Q: The target is a DUF86 domain-containing protein from Gammaproteobacteria: MRDLNWENALYDHQHSMIKRLDSFRKQTKNGEYSRDEIMVIEHSFQLLVASMLDLAKYVLKHHYQTEVQARKDVLEALISHKDVTFEQAEQIKYLIQLRDSILHDYLEENFDNLAEAMTLKRYSLVEVLTKEWVSRLTNLEK

The starting minibinder is: MSKFERMIIDFLEEDKKFIEEDDDIDEEDLDDIEIYLNRYKKRFPDSPAIQKVVDQTLEAIKKKKQ

Folding the sequences together gives this model.
């Protein structure tokens, strides 16, 4: 059974994080961020990717009747159901890998990859996927 | 308090609210959130406001894991 309160809370949180990332992206002059700005961008990016994976598990459960036990298996399950295109799957993999790198390898060279993702708005994929997934759950966007 | 520090506090308060309201957060995600909260705590040792919201959020995570 769908939990609309949870869906709305997750949606609001995603929009807040995308708004933060957009704000930093629009304020930069050369695609450069201070160390403190990077820290805020990192945590917002981490939460955004986590929210994407949480919604994906929810969609797998409620739309595809598929229970995924481990977060690492979510993308393969989406691919198996053809929920995402090959290009979207590669972009999701990129977001997950960048997040894991940030969490486990806190080196300054990883900040260049995050700055590039900011410049290219790679995080905006999460908003696209969320709209598509909510539509599948509701069947409003047939 | 600087404009940047105020922005950080506002973001951390939003994140705390989300964590408190979301009953289905994966424990792995809570572990990841703890990592960045501890980074804030180390980076701003002289900000009582940041220390407070980080500690409140860490306590909320502890309760979710029970």
């Amino acid at each position: 059974m769908r939990d609309l309160n949870w869906e709305n809370a997750l949606y609001d949180h995603q929009h807040s994080m995308i708004k933060r990332l957009d704000s930093f992206r629009k304020q930069t002059k050369n695609g450069e961020y201070s160390r403190d700005e990077i820290m805020v961008i990192e945590h917002s990016f981490q939460l955004l990717v986590a929210s994407m994976l949480d919604l994906a598990k929810y969609v797998l459960k409620h739309h595809y009747q598929t229970e995924v036990q481990a977060r690492k298996d979510v993308l393969e399950a989406l691919i198996s159901h053809k929920d995402v295109t090959f290009e979207q799957a590669e972009q999701i993999k990129y977001l997950i890998q960048l997040r894991d790198s940030i969490l486990h390898d806190y080196l300054e060279e990883n900040f260049d990859n995050l700055a590039e993702a900011m410049t290219l708005k790679r995080y905006s994929l999460v908003e696209v996927l969320t709209k598509e997934w909510v539509s599948r759950l509701t069947n409003l966007e047939k | 308090m600087s404009k940047f520090e105020r922005m950080i506090i506002d973001f951390l308060e939003e994140d705390k609210k989300f964590i408190e309201e979301d009953d289905d957060i994966d424990e792995e995600d809570l572990d990841d959130i703890e990592i960045y909260l501890n980074r804030y705590k180390k980076r701003f040792p002289d900000s009582p406001a940041i220390q407070k919201v980080v500690d409140q959020t860490l306590e909320a995570i502890k309760k979710k894991k029970q």

A: All structures and binding changes here are computational predictions, not measurements.

Q: What does p.Ile35Leu do to the binder?

A: Computed binding goes down sharply. Ile35, in the binder's second helix, rests against target Leu103, whereas the leucine variant cannot be placed reliably on the target. The two side chains are equally large and hydrophobic, so the position of the branch may matter.

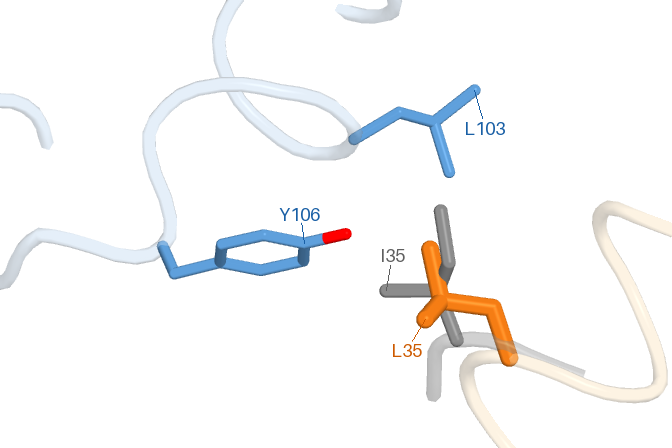
The p.Ile35Leu replacement near target Leu103 and Tyr106, with the old side chain gray, the new one orange and target residues blue. Dashes in these pictures mark polar contacts in a single prediction; the discussion ignores those that don't recur across predictions.

Q: And p.Asp15Trp, in the first helix?

A: It is a poorer predicted binder than the start. Asp15 hydrogen-bonds to target His13 and His43 and forms a salt bridge with target Arg20. Tryptophan yields no dependable model of the complex, perhaps because it gives up those bonds and is too bulky to fit.

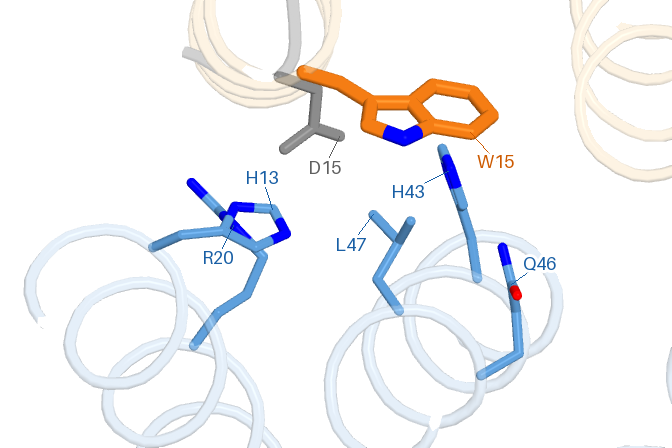
The p.Asp15Trp replacement among target His13, Arg20, His43, Gln46 and Leu47.

Q: How does p.Phe44Arg fare?

A: The predicted effect is negative. Phe44, in a binder loop, lies against target Asp36. Arginine might seem a natural partner for that acid, but the variant's placement is too uncertain to show a salt bridge or explain the loss.

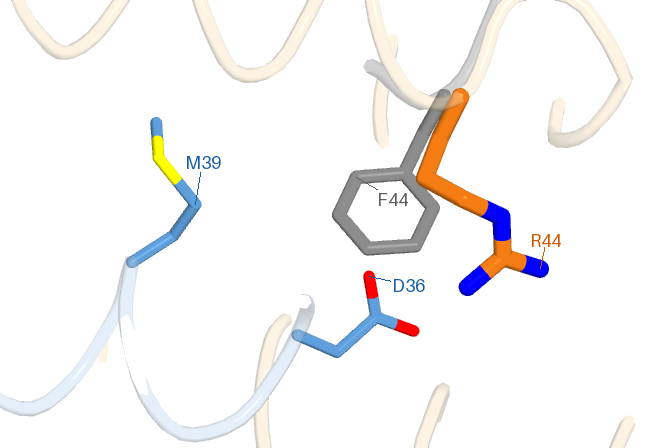
The p.Phe44Arg replacement beside target Asp36 and Met39.

Q: What about p.Asp15Leu?

A: Predicted binding is greatly improved, and this becomes the running best. Position 15 trades its polar bonds to target His13, Arg20 and His43 for hydrophobic contact with target Leu47. Nearby, binder Phe11 loses a backbone hydrogen bond to Arg20 but now meets His43 and Leu47. Burying a charge is costly, so a medium-sized nonpolar side chain probably suits this spot better.

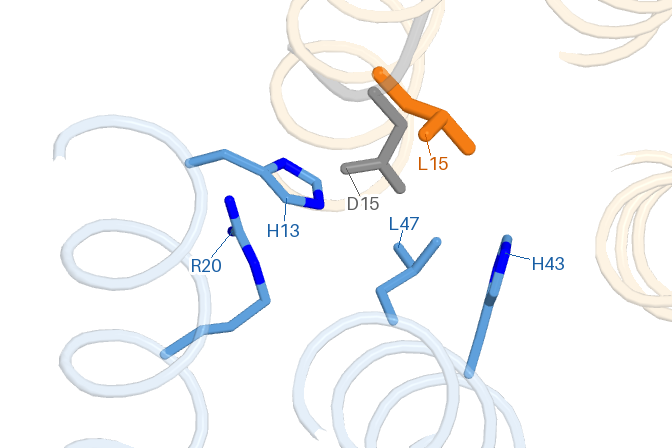
The p.Asp15Leu replacement with target His13, Arg20, His43 and Leu47.

Q: With Leu15 carried forward, what does p.Phe4Tyr do?

A: It gives a much poorer predicted binder. Phe4, early in the first helix, nestles against target Phe24, Asp36 and Glu37. With tyrosine, no convincing arrangement emerges, suggesting that the site has little tolerance for an added hydroxyl.

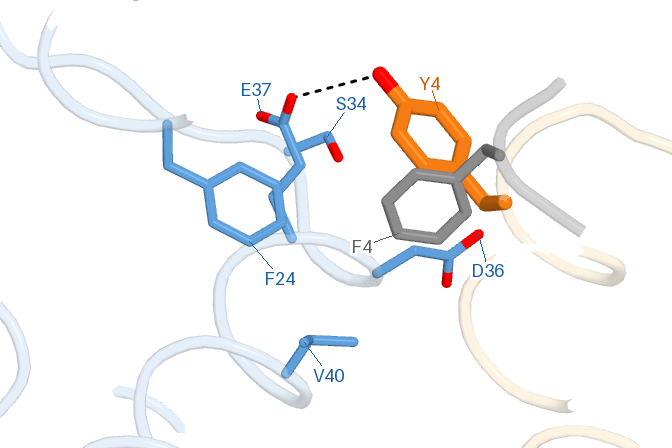
The p.Phe4Tyr replacement among target Phe24, Ser34, Asp36, Glu37 and Val40.

Q: What happens with p.Asp29Phe, in the second helix?

A: Computed binding goes far down. Asp29 sits close to the like charge of target Asp54, but also forms a salt bridge with target Arg71. Phenylalanine leaves the binding mode unresolved; losing the bridge and adding bulk may outweigh any relief from repulsion.

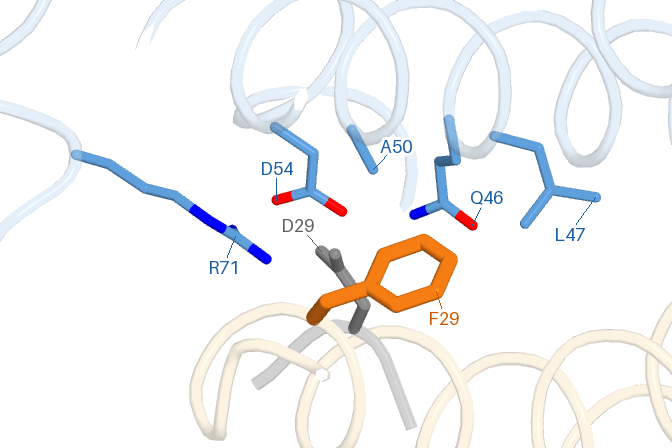
The p.Asp29Phe replacement near target Gln46, Leu47, Ala50, Asp54 and Arg71.

Q: And p.Asp29Glu at the same position?

A: Predicted binding is strongly reduced here too, and the complex cannot be modelled with confidence. Glutamate keeps the charge but is one carbon longer. Aspartate's shorter reach may be what lets it pair with target Arg71 while tolerating target Asp54.

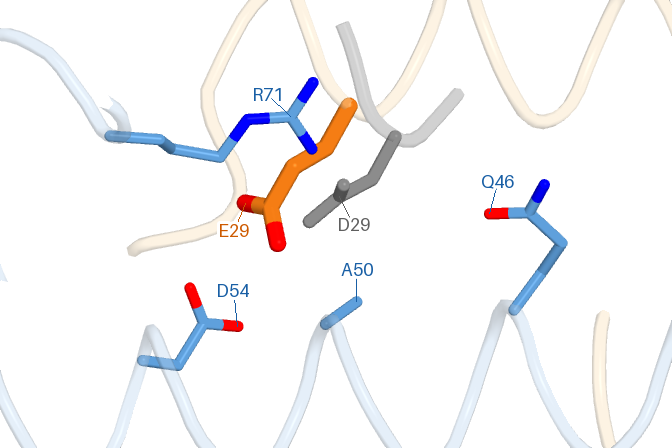
The p.Asp29Glu replacement near target Gln46, Ala50, Asp54 and Arg71.

Q: How does p.Phe4Ile compare with the running best?

A: The predicted effect is strongly negative. Isoleucine is hydrophobic, yet the variant finds no clear seat on the target. Together with the tyrosine step, this suggests that the patch around target Phe24 prefers a flat, unsubstituted ring.

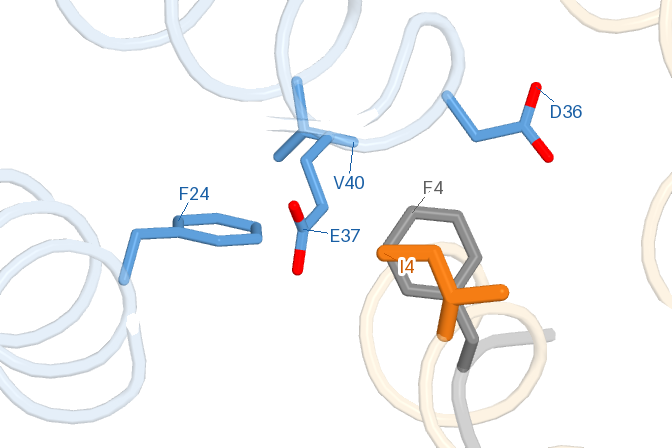
The p.Phe4Ile replacement with target Phe24, Asp36, Glu37 and Val40.

Q: What comes of p.Phe18Leu?

A: Computed binding drops steeply. Phe18, in the first helix, touches target Leu10 and His13, while leucine keeps only His13. Contacts also shift elsewhere, with binder Phe11 losing target Val40 and gaining target Ser44. The smaller side chain probably cannot span the surface that the ring covers.

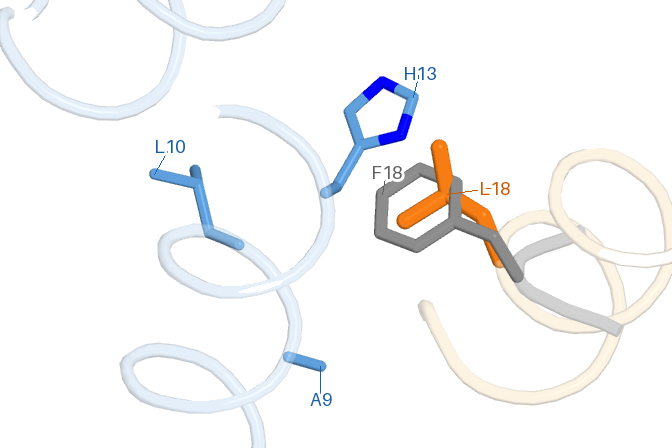
The p.Phe18Leu replacement beside target Ala9, Leu10 and His13.

Q: And p.Glu21Phe?

A: This is a far better predicted binder and the new running best. Glu21, at the end of the first helix, has no lasting contact with the target, whereas phenylalanine lies against target Asn5, Trp6 and Ala9. Binder Phe4 also gains target Val40. The added packing seems to outweigh a new like-charge approach between binder Asp22 and target Asp54.

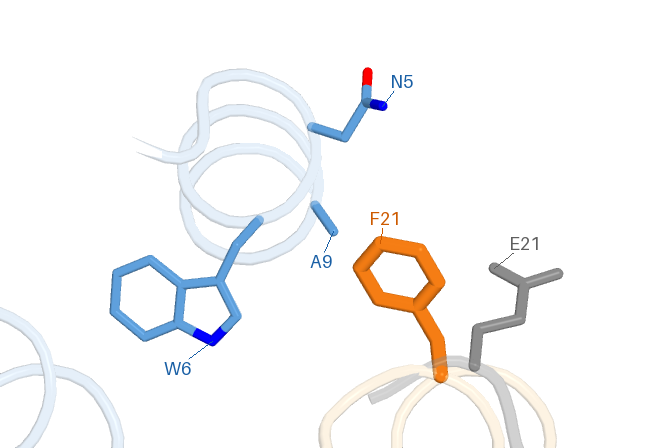
The p.Glu21Phe replacement with target Asn5, Trp6 and Ala9.

Q: With Phe21 in place, what does p.Leu15Asp do?

A: Predicted binding is greatly reduced. Restoring aspartate removes the leucine that meets target Leu47, and the binder's position becomes uncertain. Phe21 apparently does not make up for losing the nonpolar side chain at position 15.

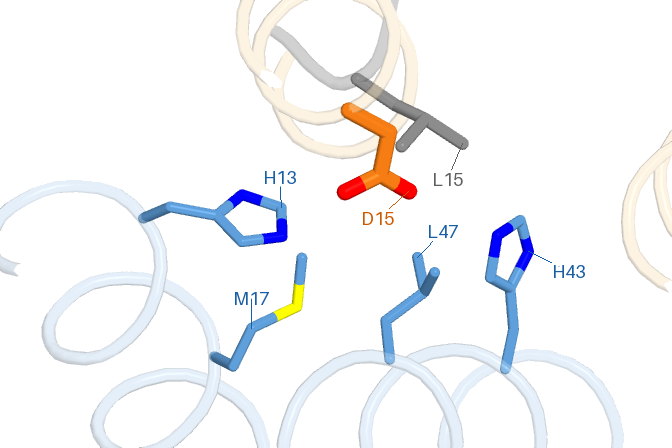
The p.Leu15Asp replacement among target His13, Met17, His43 and Leu47.

Q: What about p.Tyr36Phe?

A: The predicted effect is large and negative. Tyr36, in the second helix, sits among target Glu42, His43, Gln46 and Leu103. Phenylalanine lacks only the hydroxyl, yet gives no trustworthy complex. That group plausibly suits these mostly polar surroundings, although the running best shows no hydrogen bond from it to the target.

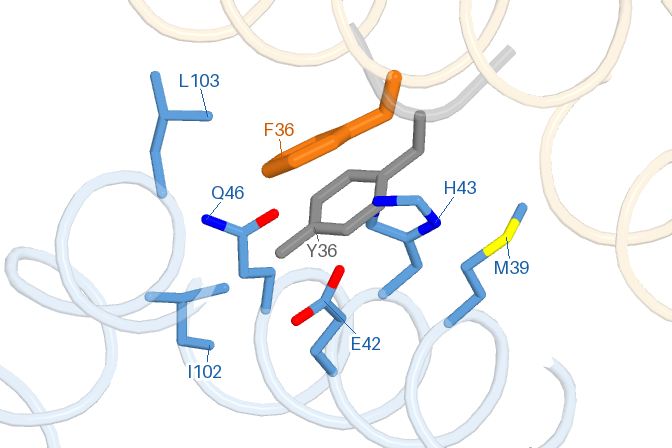
The p.Tyr36Phe replacement with target Met39, Glu42, His43, Gln46, Ile102 and Leu103.

Q: How does p.Asp29Ala turn out?

A: Computed binding goes down a long way. Alanine escapes the repulsion from target Asp54 but loses the salt bridge, and only grazes target Gln46, Ala50 and Arg71. Binder Asp26 pairs with Arg71 instead, evidently without compensating. With phenylalanine and glutamate also disfavored, position 29 appears to depend on both charge and length.

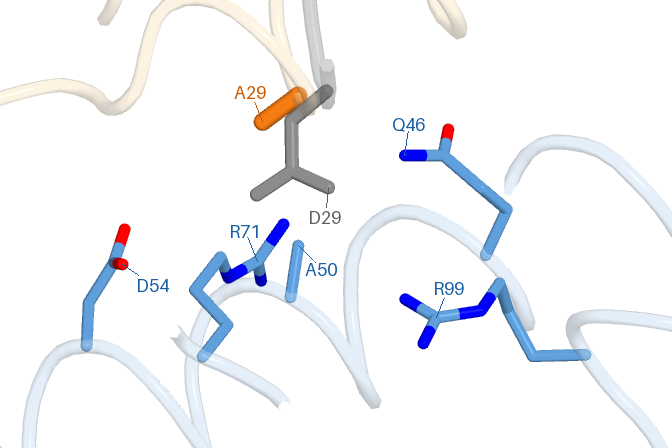
The p.Asp29Ala replacement near target Gln46, Ala50, Asp54, Arg71 and Arg99.

Q: What is the effect of p.Arg39Pro?

A: The variant is a far poorer predicted binder, with no well-defined placement. Arg39 forms a salt bridge with target Glu42. Proline cannot supply that charge and, lacking a backbone amide hydrogen, may also distort the second helix. This step cannot separate the two causes.

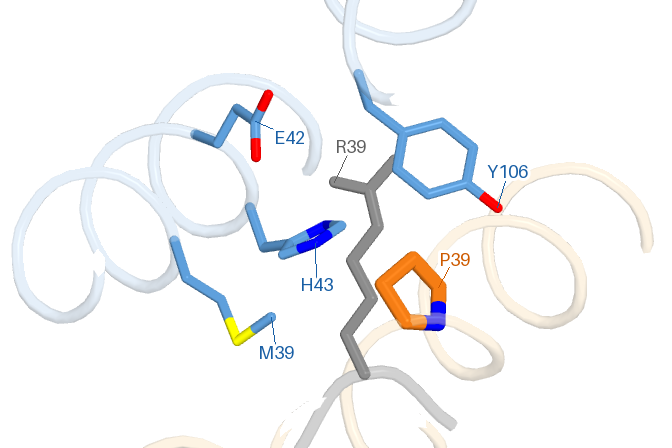
The p.Arg39Pro replacement beside target Met39, Glu42, His43 and Tyr106.

Q: And p.Arg43Lys, a turn further along?

A: Predicted binding is sharply reduced. Lysine keeps the salt bridge to target Asp36 and the contact with target Met39, but lacks arginine's packing against target Arg35 and Asp36. In the first helix, binder Phe4 loses target Phe24, and binder Met7 and Ile8 lose target Val40. Arginine's broad tip may help seat both helices, despite the like charge of Arg35 nearby.

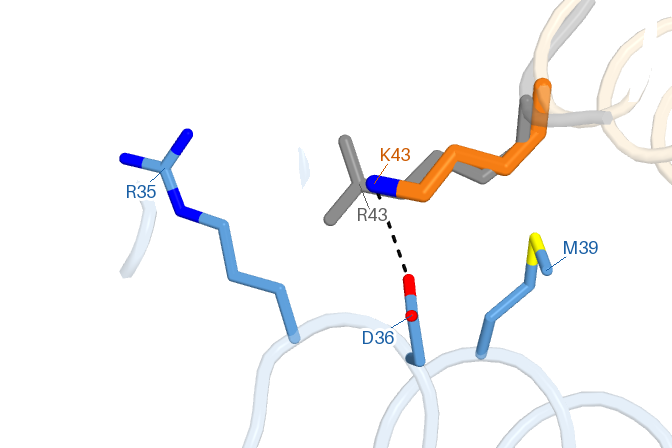
The p.Arg43Lys replacement with target Arg35, Asp36 and Met39.

Q: What does p.Glu14Ile do?

A: Its predicted effect is strongly negative. Glu14, in the first helix, hydrogen-bonds to target Ser16 and forms a salt bridge with target Arg20. Isoleucine can do neither, which may be why the variant does not settle into a clear binding mode.

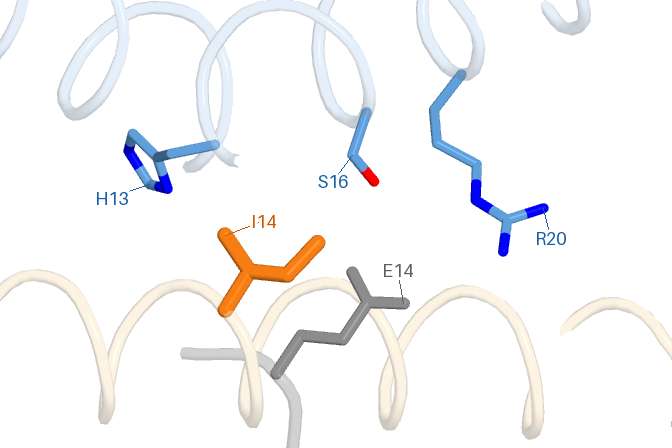
The p.Glu14Ile replacement near target His13, Ser16 and Arg20.

Q: How about p.Phe18Ser?

A: Computed binding falls far below the running best. There, Phe18 covers target Ala9, Leu10 and His13, while the serine variant cannot be positioned reliably. As with leucine, a smaller side chain seems unable to stand in for the ring.

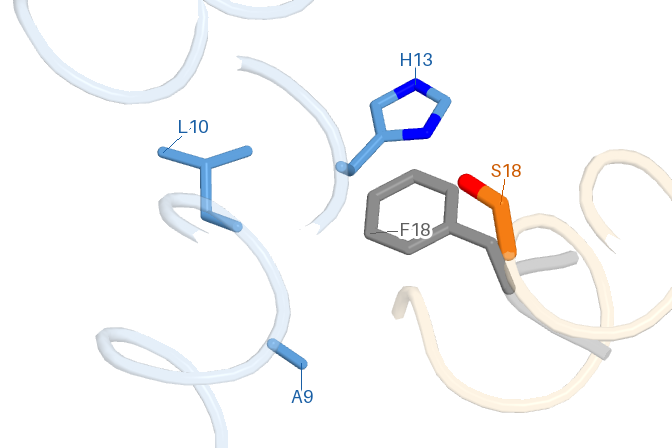
The p.Phe18Ser variant laid onto the earlier design's pose, beside target Ala9, Leu10 and His13.

Q: And p.Asp22Asn?

A: Computed binding goes up, and the replacement is kept. In the loop after the first helix, asparagine preserves aspartate's hydrogen bond to target Trp6 while removing the negative charge near target Asp54, which probably explains the gain. Elsewhere, binder Tyr36 gains a hydrogen bond to target Glu42 and loses target Gln46, and binder Phe21 loses its contact with Trp6.

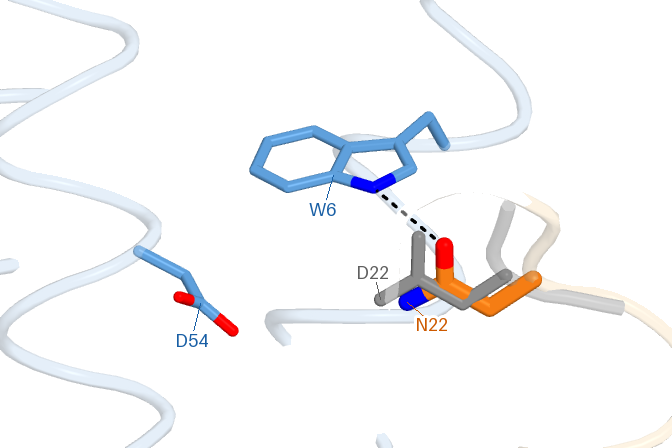
The p.Asp22Asn replacement with target Trp6 and Asp54.

Q: Which design is best overall?

A: The one carrying p.Asp15Leu/p.Glu21Phe/p.Asp22Asn, a far better predicted binder than the start, with a confidently modelled interface: MSKFERMIIDFLEELKKFIEFNDDIDEEDLDDIEIYLNRYKKRFPDSPAIQKVVDQTLEAIKKKKQ

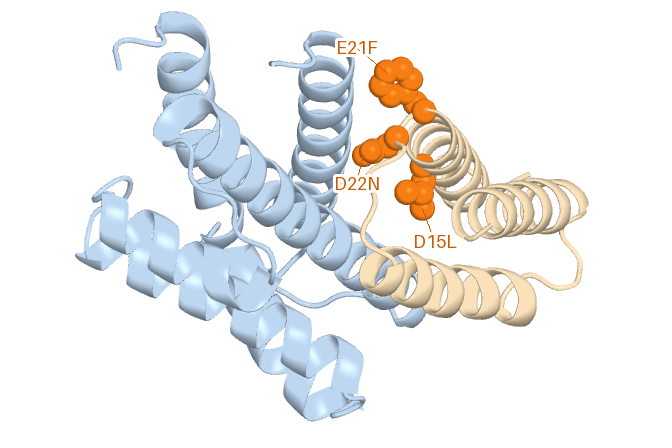
The whole final complex, with the target pale blue, the binder pale orange and side chains that differ from the start as orange spheres.

Q: What does this target want from a binder?

A: The predictions favor a first helix with a mostly hydrophobic face. Binder Phe4, Met7, Ile8 and Phe11 gather around target Val40, and a leucine at position 15 meets target Leu47. Phenylalanine is preferred at position 4, against target Phe24, and at positions 18 and 21, along the target helix from Asn5 to His13.

They also favor closely matched polar partners: binder Glu14 with target Ser16 and Arg20, a neutral Asn22 with target Trp6, Asp29 with target Arg71, Tyr36 and Arg39 with target Glu42, and Arg43 with target Asp36.

On the binder, they disfavor aspartate or tryptophan at 15, smaller side chains at 18, a negative charge at 22, proline at 39, arginine at 44, and nonpolar replacements for the acids at 14 and 29. Similar chemistry is no guarantee, since even conservative replacements at 4, 29, 35, 36 and 43 greatly reduce predicted binding.